# Side-chain changes in a minibinder against 5-carboxymethyl-2-hydroxymuconate isomerase

The target is 5-carboxymethyl-2-hydroxymuconate isomerase from Parashewanella. Its binding site comprises the helical residues E19, F22, K23, L26, T27, S28, S33, Q70, N73, G84 and L85, together with a loop running from R29 through L30 and F31 to E32.

Target sequence: MPHCIIEHSDDFNSSILVEAVFKGALTSRLFESQDIKVRAQPFSHYQVGFKRSAFIHVTLRMMSGRGYEQKVNLVQSVVEQLKGLNYDEVSITTEIQEIDERTYCKQLV

Starting sequence of the 65-residue minibinder: DNKVDSEKALKKLEELIREGKVVFRYISPDGKYLVILAEEGELLYEFWVDKDGKVVVLKLYVFQN

Backbone model:
């Protein structure tokens, strides 16, 4: 069950990015829709290279145990949705951080 | 052809809405389409609906373990 965390320059509407990343995770077909959690944090202070270019970075936190191809497909699915927004001059990056099951707890209340 | 598929796709979309199967929807970035995703069994349906209410795209995804 993934936690999708979006860090981005404040040039973008966070809600639009949340929608795109949610769809990317959903259409990867690795997760049930109710298990996908997405959030965004805009940044007003940042540097990208020598110019103040825009950025979008997604961290996909998920349980270990998925195959390499499944994880690459997930990253690609998320990146494709962000590319589909057709922004110009933005660095789009996505990574997976696996969660150690030995120190993970989930409570549905 | 697309027009025949469009009518069948619309009937399926209406069925999925009526059955409460829609899990996600949003307006396309260009503002021209309503995008609706619905789950039924192992299938995920993606419908693109234009401003005239016609389904112009239908994509199917199969759940992966």
């Amino acid at each position: 069950m993934p936690h999708c965390i979006i860090e981005h320059s404040d040039d973008f509407n966070s809600s639009i990015l949340v929608e795109a990343v949610f769809k990317g995770a959903l259409t990867s077909r690795l997760f049930e829709s109710q298990d996908i959690k997405v959030r965004a944090q805009p940044f007003s202070h940042y540097q990208v290279g020598f110019k103040r270019s825009a950025f979008i970075h997604v961290t996909l936190r998920m349980m270990s145990g998925r195959g390499y191809e499944q994880k690459v497909n997930l990253v690609q699915s998320v990146v494709e949705q962000l590319k589909g927004l057709n922004y110009d001059e933005v660095s789009i990056t996505t990574e997976i951080q696996e969660i150690d099951e030995r120190t993970y707890c989930k409570q549905l209340v | 052809d697309n027009k025949v598929d469009s009518e069948k796709a619309l009937k399926k979309l209406e069925e999925l809405i009526r059955e409460g199967k829609v899990v996600f929807r949003y307006i396309s970035p260009d503002g021209k389409y309503l995008v609706i995703l619905a789950e039924e069994g192992e299938l995920l349906y993606e419908f693109w609906v234009d401003k005239d209410g016609k389904v112009v795209v239908l994509k199917l995804y199969v759940f992966q373990n």

The binder faces this site with four strands and adjoining loops. Every structure here is computed, and every binding outcome is inferred from those structures rather than measured. Each variant is compared with its parent sequence, the best design up to that point. Changes always refer to the binder.

## E46N/Y61S

E46N/Y61S is predicted to bind more weakly than the starting sequence, which remains the parent. In that design, E46 on strand 3 forms a salt bridge with target K23, and Y61 on strand 4 lies against target T27 and R29. The variant has no reliable docking position. Asparagine lacks the charge and serine lacks the ring, so either loss could be responsible.

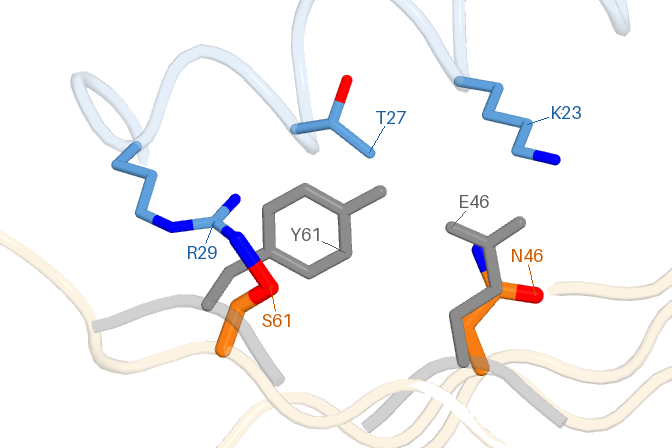
E46N and Y61S near target K23, T27 and R29, with old side chains in gray, new ones in orange and target residues in blue. Only one of the repeated predictions is pictured each time, with dashes for its possible hydrogen bonds; some don't hold up in repeat predictions, and the text doesn't count them.

## F24M

F24M makes the modelled interaction stronger and becomes the parent sequence. On strand 1, methionine covers the same target residues as phenylalanine: E19, F22 and K23. Elsewhere, binder E39 gains packing against target S33, and binder L44 against target R29. The flexible side chain may let the sheet settle a little differently in this sequence.

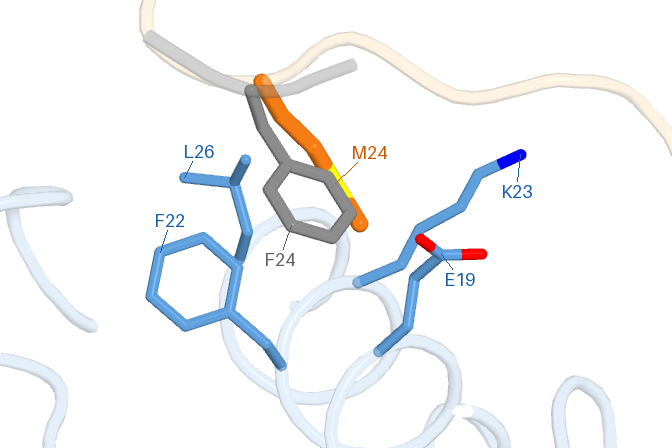
F24M beside target E19, F22, K23 and L26.

## F63W

F63W leaves predicted binding about the same and is not adopted. In the parent, the loop residue F63 rests on target R29, L30 and F31, whereas tryptophan rests on R29, F31 and E32. Binder E39 meanwhile loses its packing on target S33 and its hydrogen bond to that residue's backbone. The larger ring appears to exchange contacts without a net benefit.

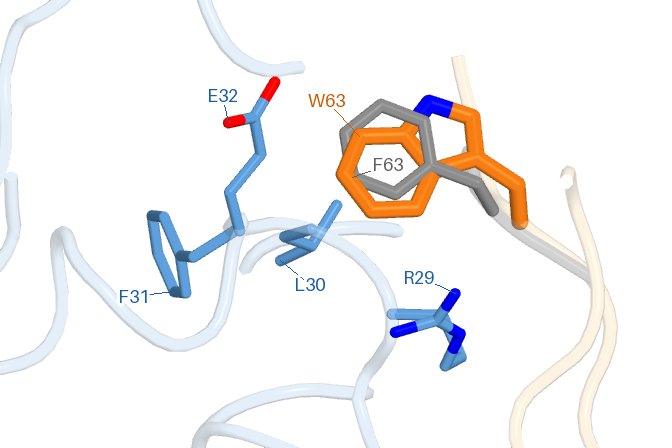
F63W against target R29, L30, F31 and E32.

## M24F/F63W

By the model, M24F/F63W is less likely to bind, and the parent stands. M24 had contacted target E19, F22 and K23, and F63 the target loop from R29 to F31, but the variant cannot be placed with confidence. Since F63W alone is neutral, the return to phenylalanine at position 24 is the likelier cause in this background.

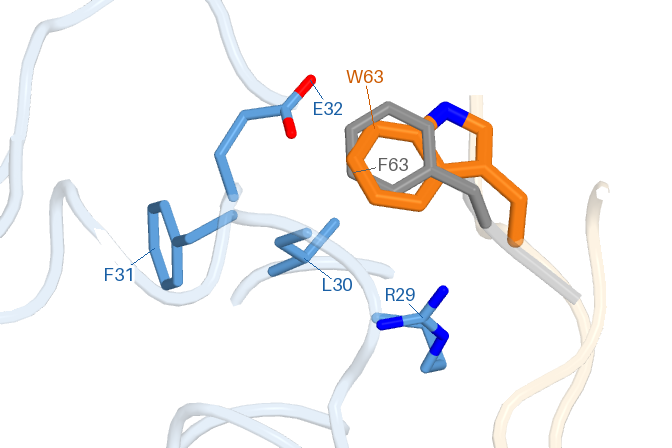
The F63W change of this variant, with target R29, L30, F31 and E32.

## E42D/V62T/F63W

E42D/V62T/F63W is predicted to stabilize the complex, and all three changes are carried forward. Loop positions 42 and 62 only graze target R29, before and after. W63 again trades target L30 for E32 while keeping R29 and F31. Binder Q64 gains hydrogen bonds to target N73 and the backbone of target S28, although binder E39 stops packing on target S33.

Tryptophan alone gave no advantage, so E42D, V62T or some combination probably matters, perhaps by repositioning the binder's C-terminal end.

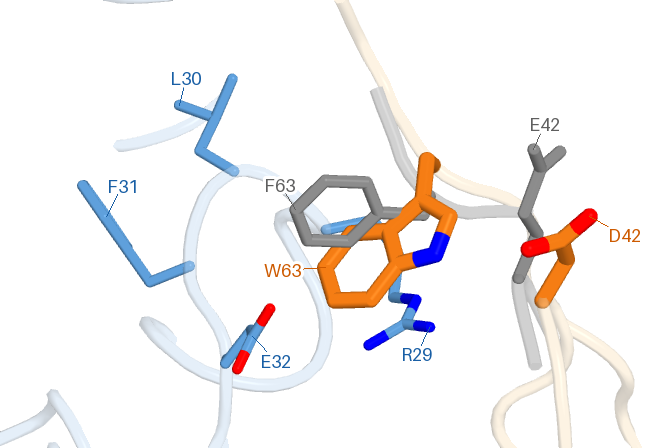
E42D and F63W near target R29, L30, F31 and E32.

## E39Q/D42Q

The predicted effect of E39Q/D42Q is strongly negative, so the parent is kept. E39, on strand 2, forms a salt bridge with target R29 and hydrogen bonds to the side chain and backbone of target S33, while D42 sits at the fringe of R29. With both acids replaced by amides, no dependable complex emerges. Glutamine can hydrogen bond but cannot balance the arginine's charge, which plausibly explains the loss.

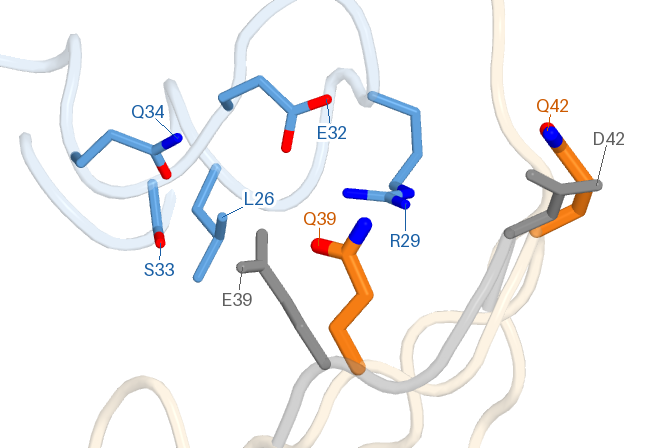
E39Q and D42Q with target L26, R29, E32, S33 and Q34.

## M24P/L44Y/T62D

M24P/L44Y/T62D is far less likely to bind, by the model, and is discarded. The parent sets M24 against target E19, F22 and K23, and L44, on strand 3, against target L26, T27 and R29; T62 is peripheral. The variant's placement is uncertain. Proline removes a backbone NH and tends to disrupt strands, and tyrosine may be too bulky for the leucine's space, but the effects cannot be separated.

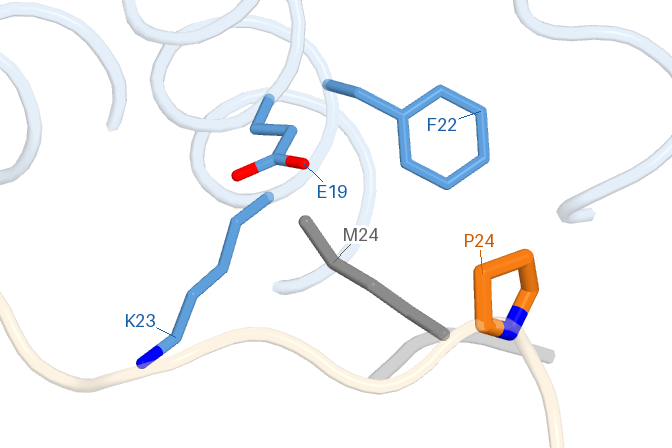
M24P near target E19, F22 and K23, with the variant superimposed on the parent's pose.

## P29N/T62A

With P29N/T62A the modelled interaction gets weaker, leaving the parent unchanged. Binder P29, in a loop, packs against target L85, whereas asparagine merely brushes G84, L85 and N86. Alanine at position 62 stays marginal to target R29, yet binder Q64 loses its hydrogen bonds to target S28 and N73. Both the lost nonpolar contact and the looser hold of Q64 could contribute.

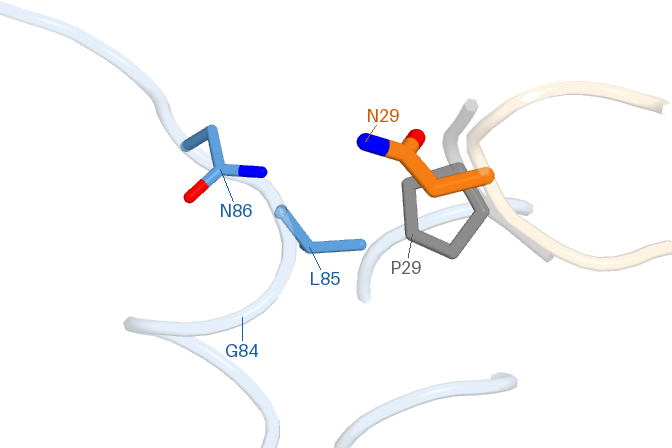
P29N beside target G84, L85 and N86.

## M24F

M24F on its own is predicted to destabilize the complex and is not retained. Phenylalanine still meets target E19, F22 and K23, so the differences lie elsewhere. Binder L37 loses contact with target K23, and binder Q64 no longer hydrogen bonds to target S28 or N73. With its present neighbours, the rigid ring may seat the sheet less favorably than methionine does.

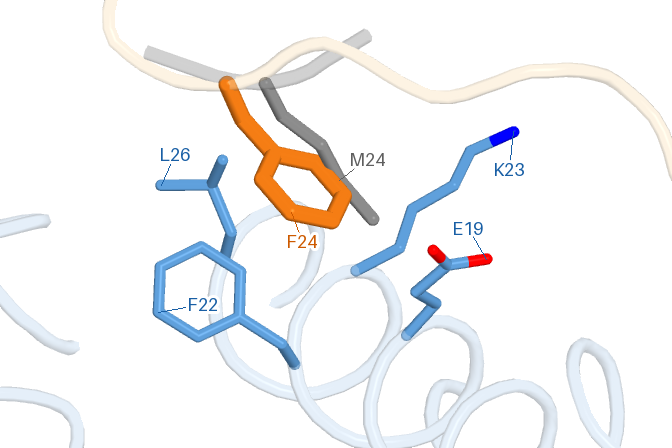
M24F with target E19, F22, K23 and L26.

## M24F/Y26M

M24F/Y26M is predicted to bind more tightly and becomes the new parent sequence. Position 24 keeps its contacts with target E19, F22 and K23. Its strand 1 neighbour Y26 had packed on and hydrogen bonded to target K23, while methionine only skims E19 and K23. Binder E46 gains packing on K23, and binder Q64 loses its bond to the target S28 backbone.

Comparison with M24F alone isolates Y26M as beneficial when F24 is present, despite the lost tyrosine hydrogen bond. One reading is that two adjacent aromatic rings crowd target K23, and methionine at either position relieves this.

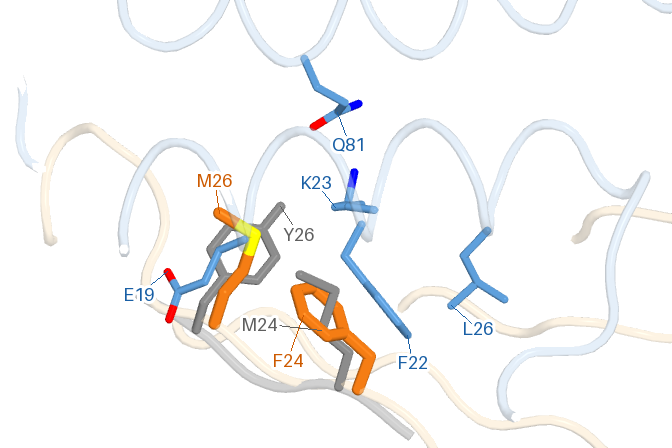
M24F and Y26M near target E19, F22, K23, L26 and Q81.

## E39D/L43Y

E39D/L43Y has a positive predicted effect, and both changes join the parent sequence. Aspartate keeps the salt bridge to target R29, but gives up the hydrogen bonds to target S33 and lies near the like charge of target E32. Loop position 43 hardly reaches R29 with either side chain.

The backbone of binder G41 now hydrogen bonds to target R29, binder M26 packs on target K23, and binder Q64 regains its bond to target S28 while ceasing to pack on R29. The shorter acid may draw the arginine toward the binder's loop, although a contribution from Y43 cannot be excluded.

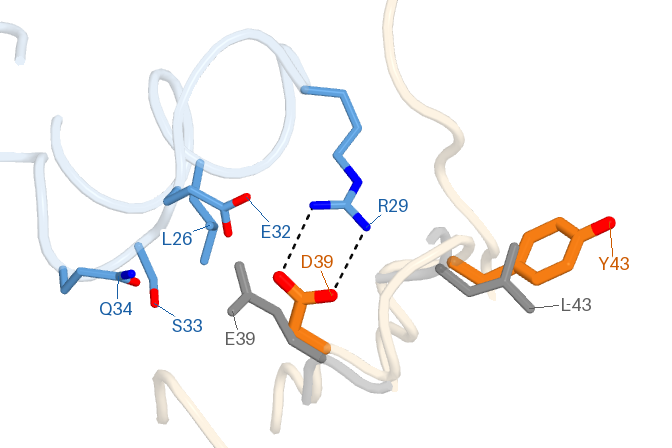
E39D and L43Y with target L26, R29, E32, S33 and Q34.

## W63S/Q64K

W63S/Q64K weakens the modelled interaction, and the parent is retained. W63 covers target R29, F31 and E32, whereas serine offers only a backbone hydrogen bond to R29. Q64 hydrogen bonds to target S28, R29, Q70 and N73 through its side chain and backbone, and packs on L30 and N73. Lysine instead lies on R29 and forms a salt bridge with E32. That charge pair seems a poor replacement for the ring and the hydrogen-bond network together.

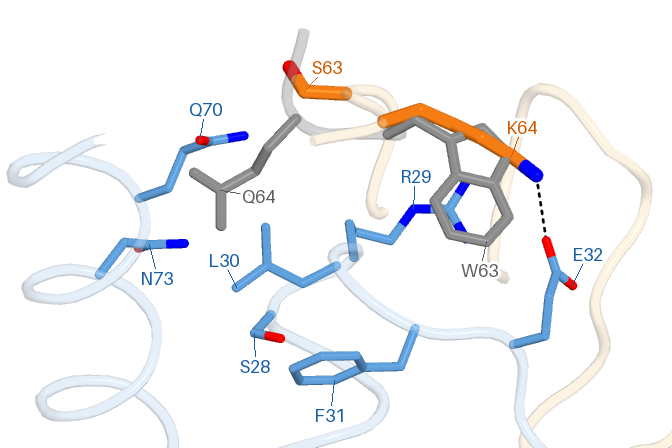
W63S and Q64K with target S28, R29, L30, F31, E32, Q70 and N73.

## Y43I/L44G/E46F

Y43I/L44G/E46F is predicted to bind much more weakly and is dropped. The model finds no convincing arrangement for the complex. Y43 was only at the edge of target R29, but L44 packed against target L26, T27 and R29, and E46 paired with target K23. Glycine removes that packing and is a poor strand former, while phenylalanine removes the charge, so the strand 3 changes are the likeliest causes.

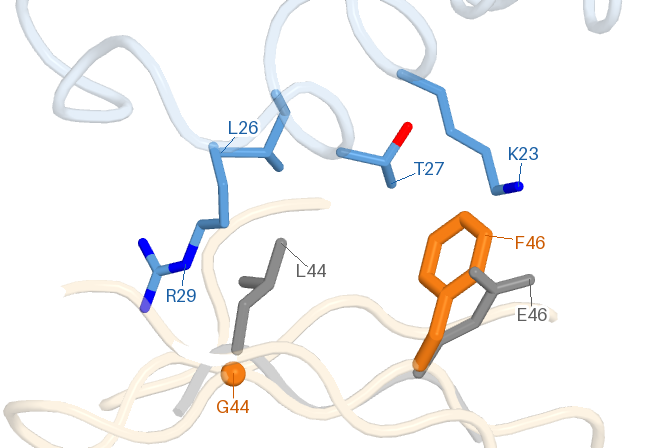
L44G and E46F near target K23, L26, T27 and R29, with the variant overlaid on the parent's pose.

## Y61M/N65Y

Y61M/N65Y is predicted to destabilize the complex greatly, so neither change is kept. Methionine preserves the tyrosine's contacts with target T27 and R29 and adds a backbone hydrogen bond to R29. The terminal N65 had lightly touched target Q70, and tyrosine finds no stable partner. Binder G41 loses its bond to R29. A flat ring at position 61 may help to orient the arginine, but the contacts do not fully explain so large a drop.

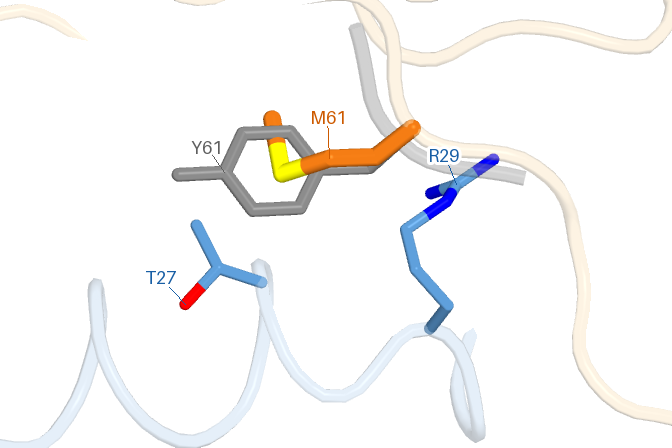
Y61M against target T27 and R29.

## Y43L/Y61S

The modelled interaction gets much weaker with Y43L/Y61S, and the parent stays. Position 43 remains peripheral to target R29. Serine at position 61 still touches R29 but no longer reaches target T27. Binder G41 loses its hydrogen bond to R29, and binder Q64 loses both its bond to target S28 and its packing on L30. This fits a supporting role for the ring at position 61, though the reversal at position 43 may share the blame.

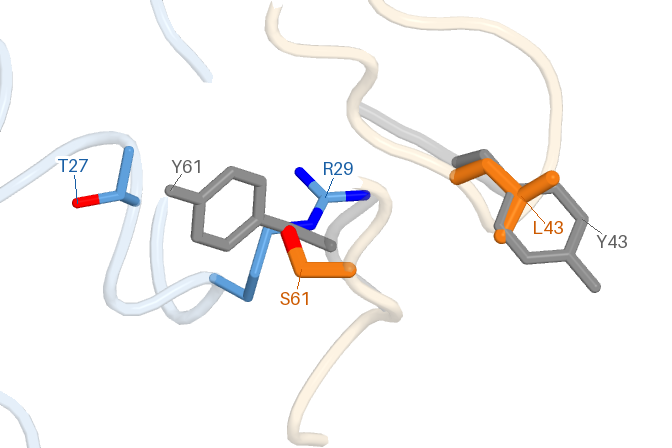
Y43L and Y61S near target T27 and R29.

## D39E/W63F

By the model, D39E/W63F is much less likely to bind, and it is not carried forward. Glutamate keeps the salt bridge with target R29, recovers the hydrogen bonds to target S33 and avoids the close approach to E32, yet binder G41 loses its bond to R29. Phenylalanine at position 63 contacts R29 but not target F31 or E32. The S33 bonds apparently cannot offset these losses, and tryptophan may matter more here than when first introduced.

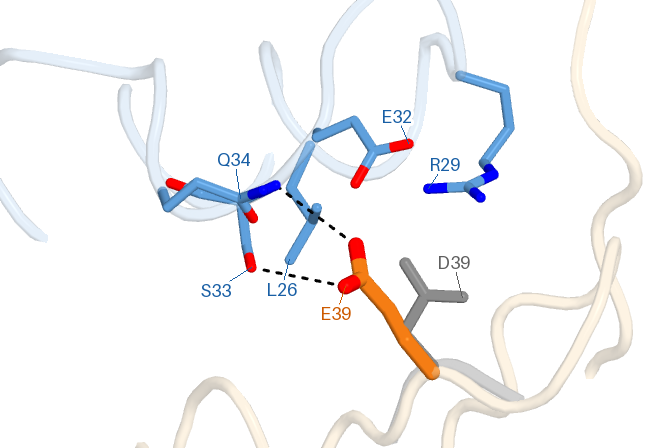
D39E with target L26, R29, E32, S33 and Q34.

## Y61F

Y61F makes no appreciable difference to predicted binding, so the parent keeps its tyrosine. Phenylalanine packs on target T27 and R29 just as tyrosine does, and adds a backbone hydrogen bond to R29. The hydroxyl therefore appears dispensable. Taken with the serine and methionine variants, this suggests that the ring is the useful part.

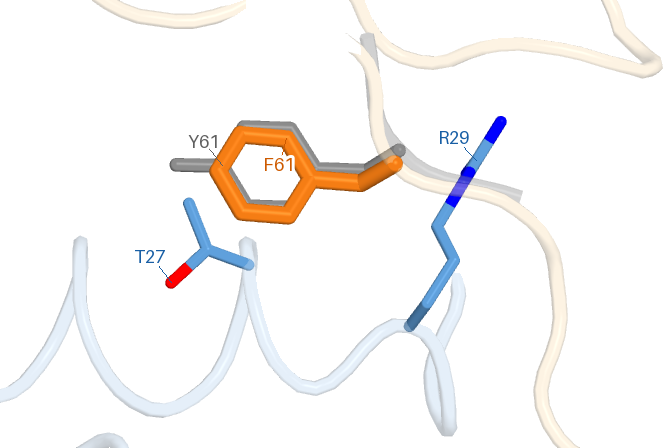
Y61F beside target T27 and R29.

## F24Q/D39E/T62A

F24Q/D39E/T62A has a large negative predicted effect and is not adopted. Glutamine still packs on target F22 and K23, but replaces packing on E19 with a hydrogen bond to its backbone. E39 pairs with target R29 and bonds to S33, while A62 stays at the margin of R29. Binder Q64 shifts onto R29, losing its packing on target L30 and its bond to N73.

As in the previous D39E variant, the bond from binder G41 to R29 disappears. A polar residue facing target F22 may also be unfavorable, but no single change can be held responsible.

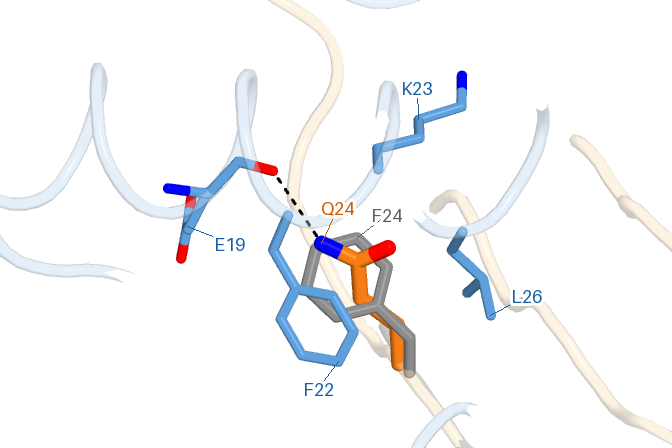
F24Q near target E19, F22, K23 and L26.

## Final design

The best design is the parent sequence established by E39D/L43Y. It differs from the start by Y26M/E39D/E42D/L43Y/V62T/F63W, has a confidently modelled interface, and is predicted to bind far more tightly than the starting design.

Final sequence: DNKVDSEKALKKLEELIREGKVVFRMISPDGKYLVILADEGDYLYEFWVDKDGKVVVLKLYTWQN

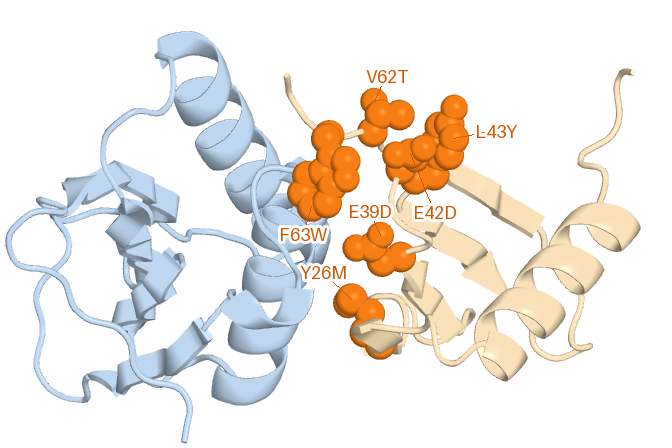
The final complex, with the target in pale blue, the binder in pale orange and side chains that differ from the start as orange spheres.

## What the target wants from a binder

The predictions favor a binder that surrounds target R29. This involves an acid at binder position 39, preferably aspartate alongside Y43, a backbone hydrogen bond from G41, and packing from L44 and aromatic rings at positions 61 and 63. Tyrosine and phenylalanine serve equally at 61, and the best design has tryptophan at 63. Q64 extends the interface to target S28, L30, Q70 and N73. The peripheral D42, Y43 and T62 accompany predicted gains, but their individual roles are unresolved.

Along the target helix, the models favor nonpolar side chains at binder positions 24, 37 and 44, with E46 pairing with target K23. Positions 24 and 26 do better with one aromatic residue and one methionine than with two rings. Binder P29 supplies a nonpolar contact with target L85.

Changes to avoid, on evidence mostly from combined variants, are neutralizing the acids at 39 or 46, placing proline or glutamine at 24, substituting glycine or tyrosine at 44, removing the rings at 61 or 63, and replacing P29 or Q64. An added hydrogen bond or salt bridge does not by itself improve predicted binding, particularly when the surrounding contacts with the target's R29 loop are lost.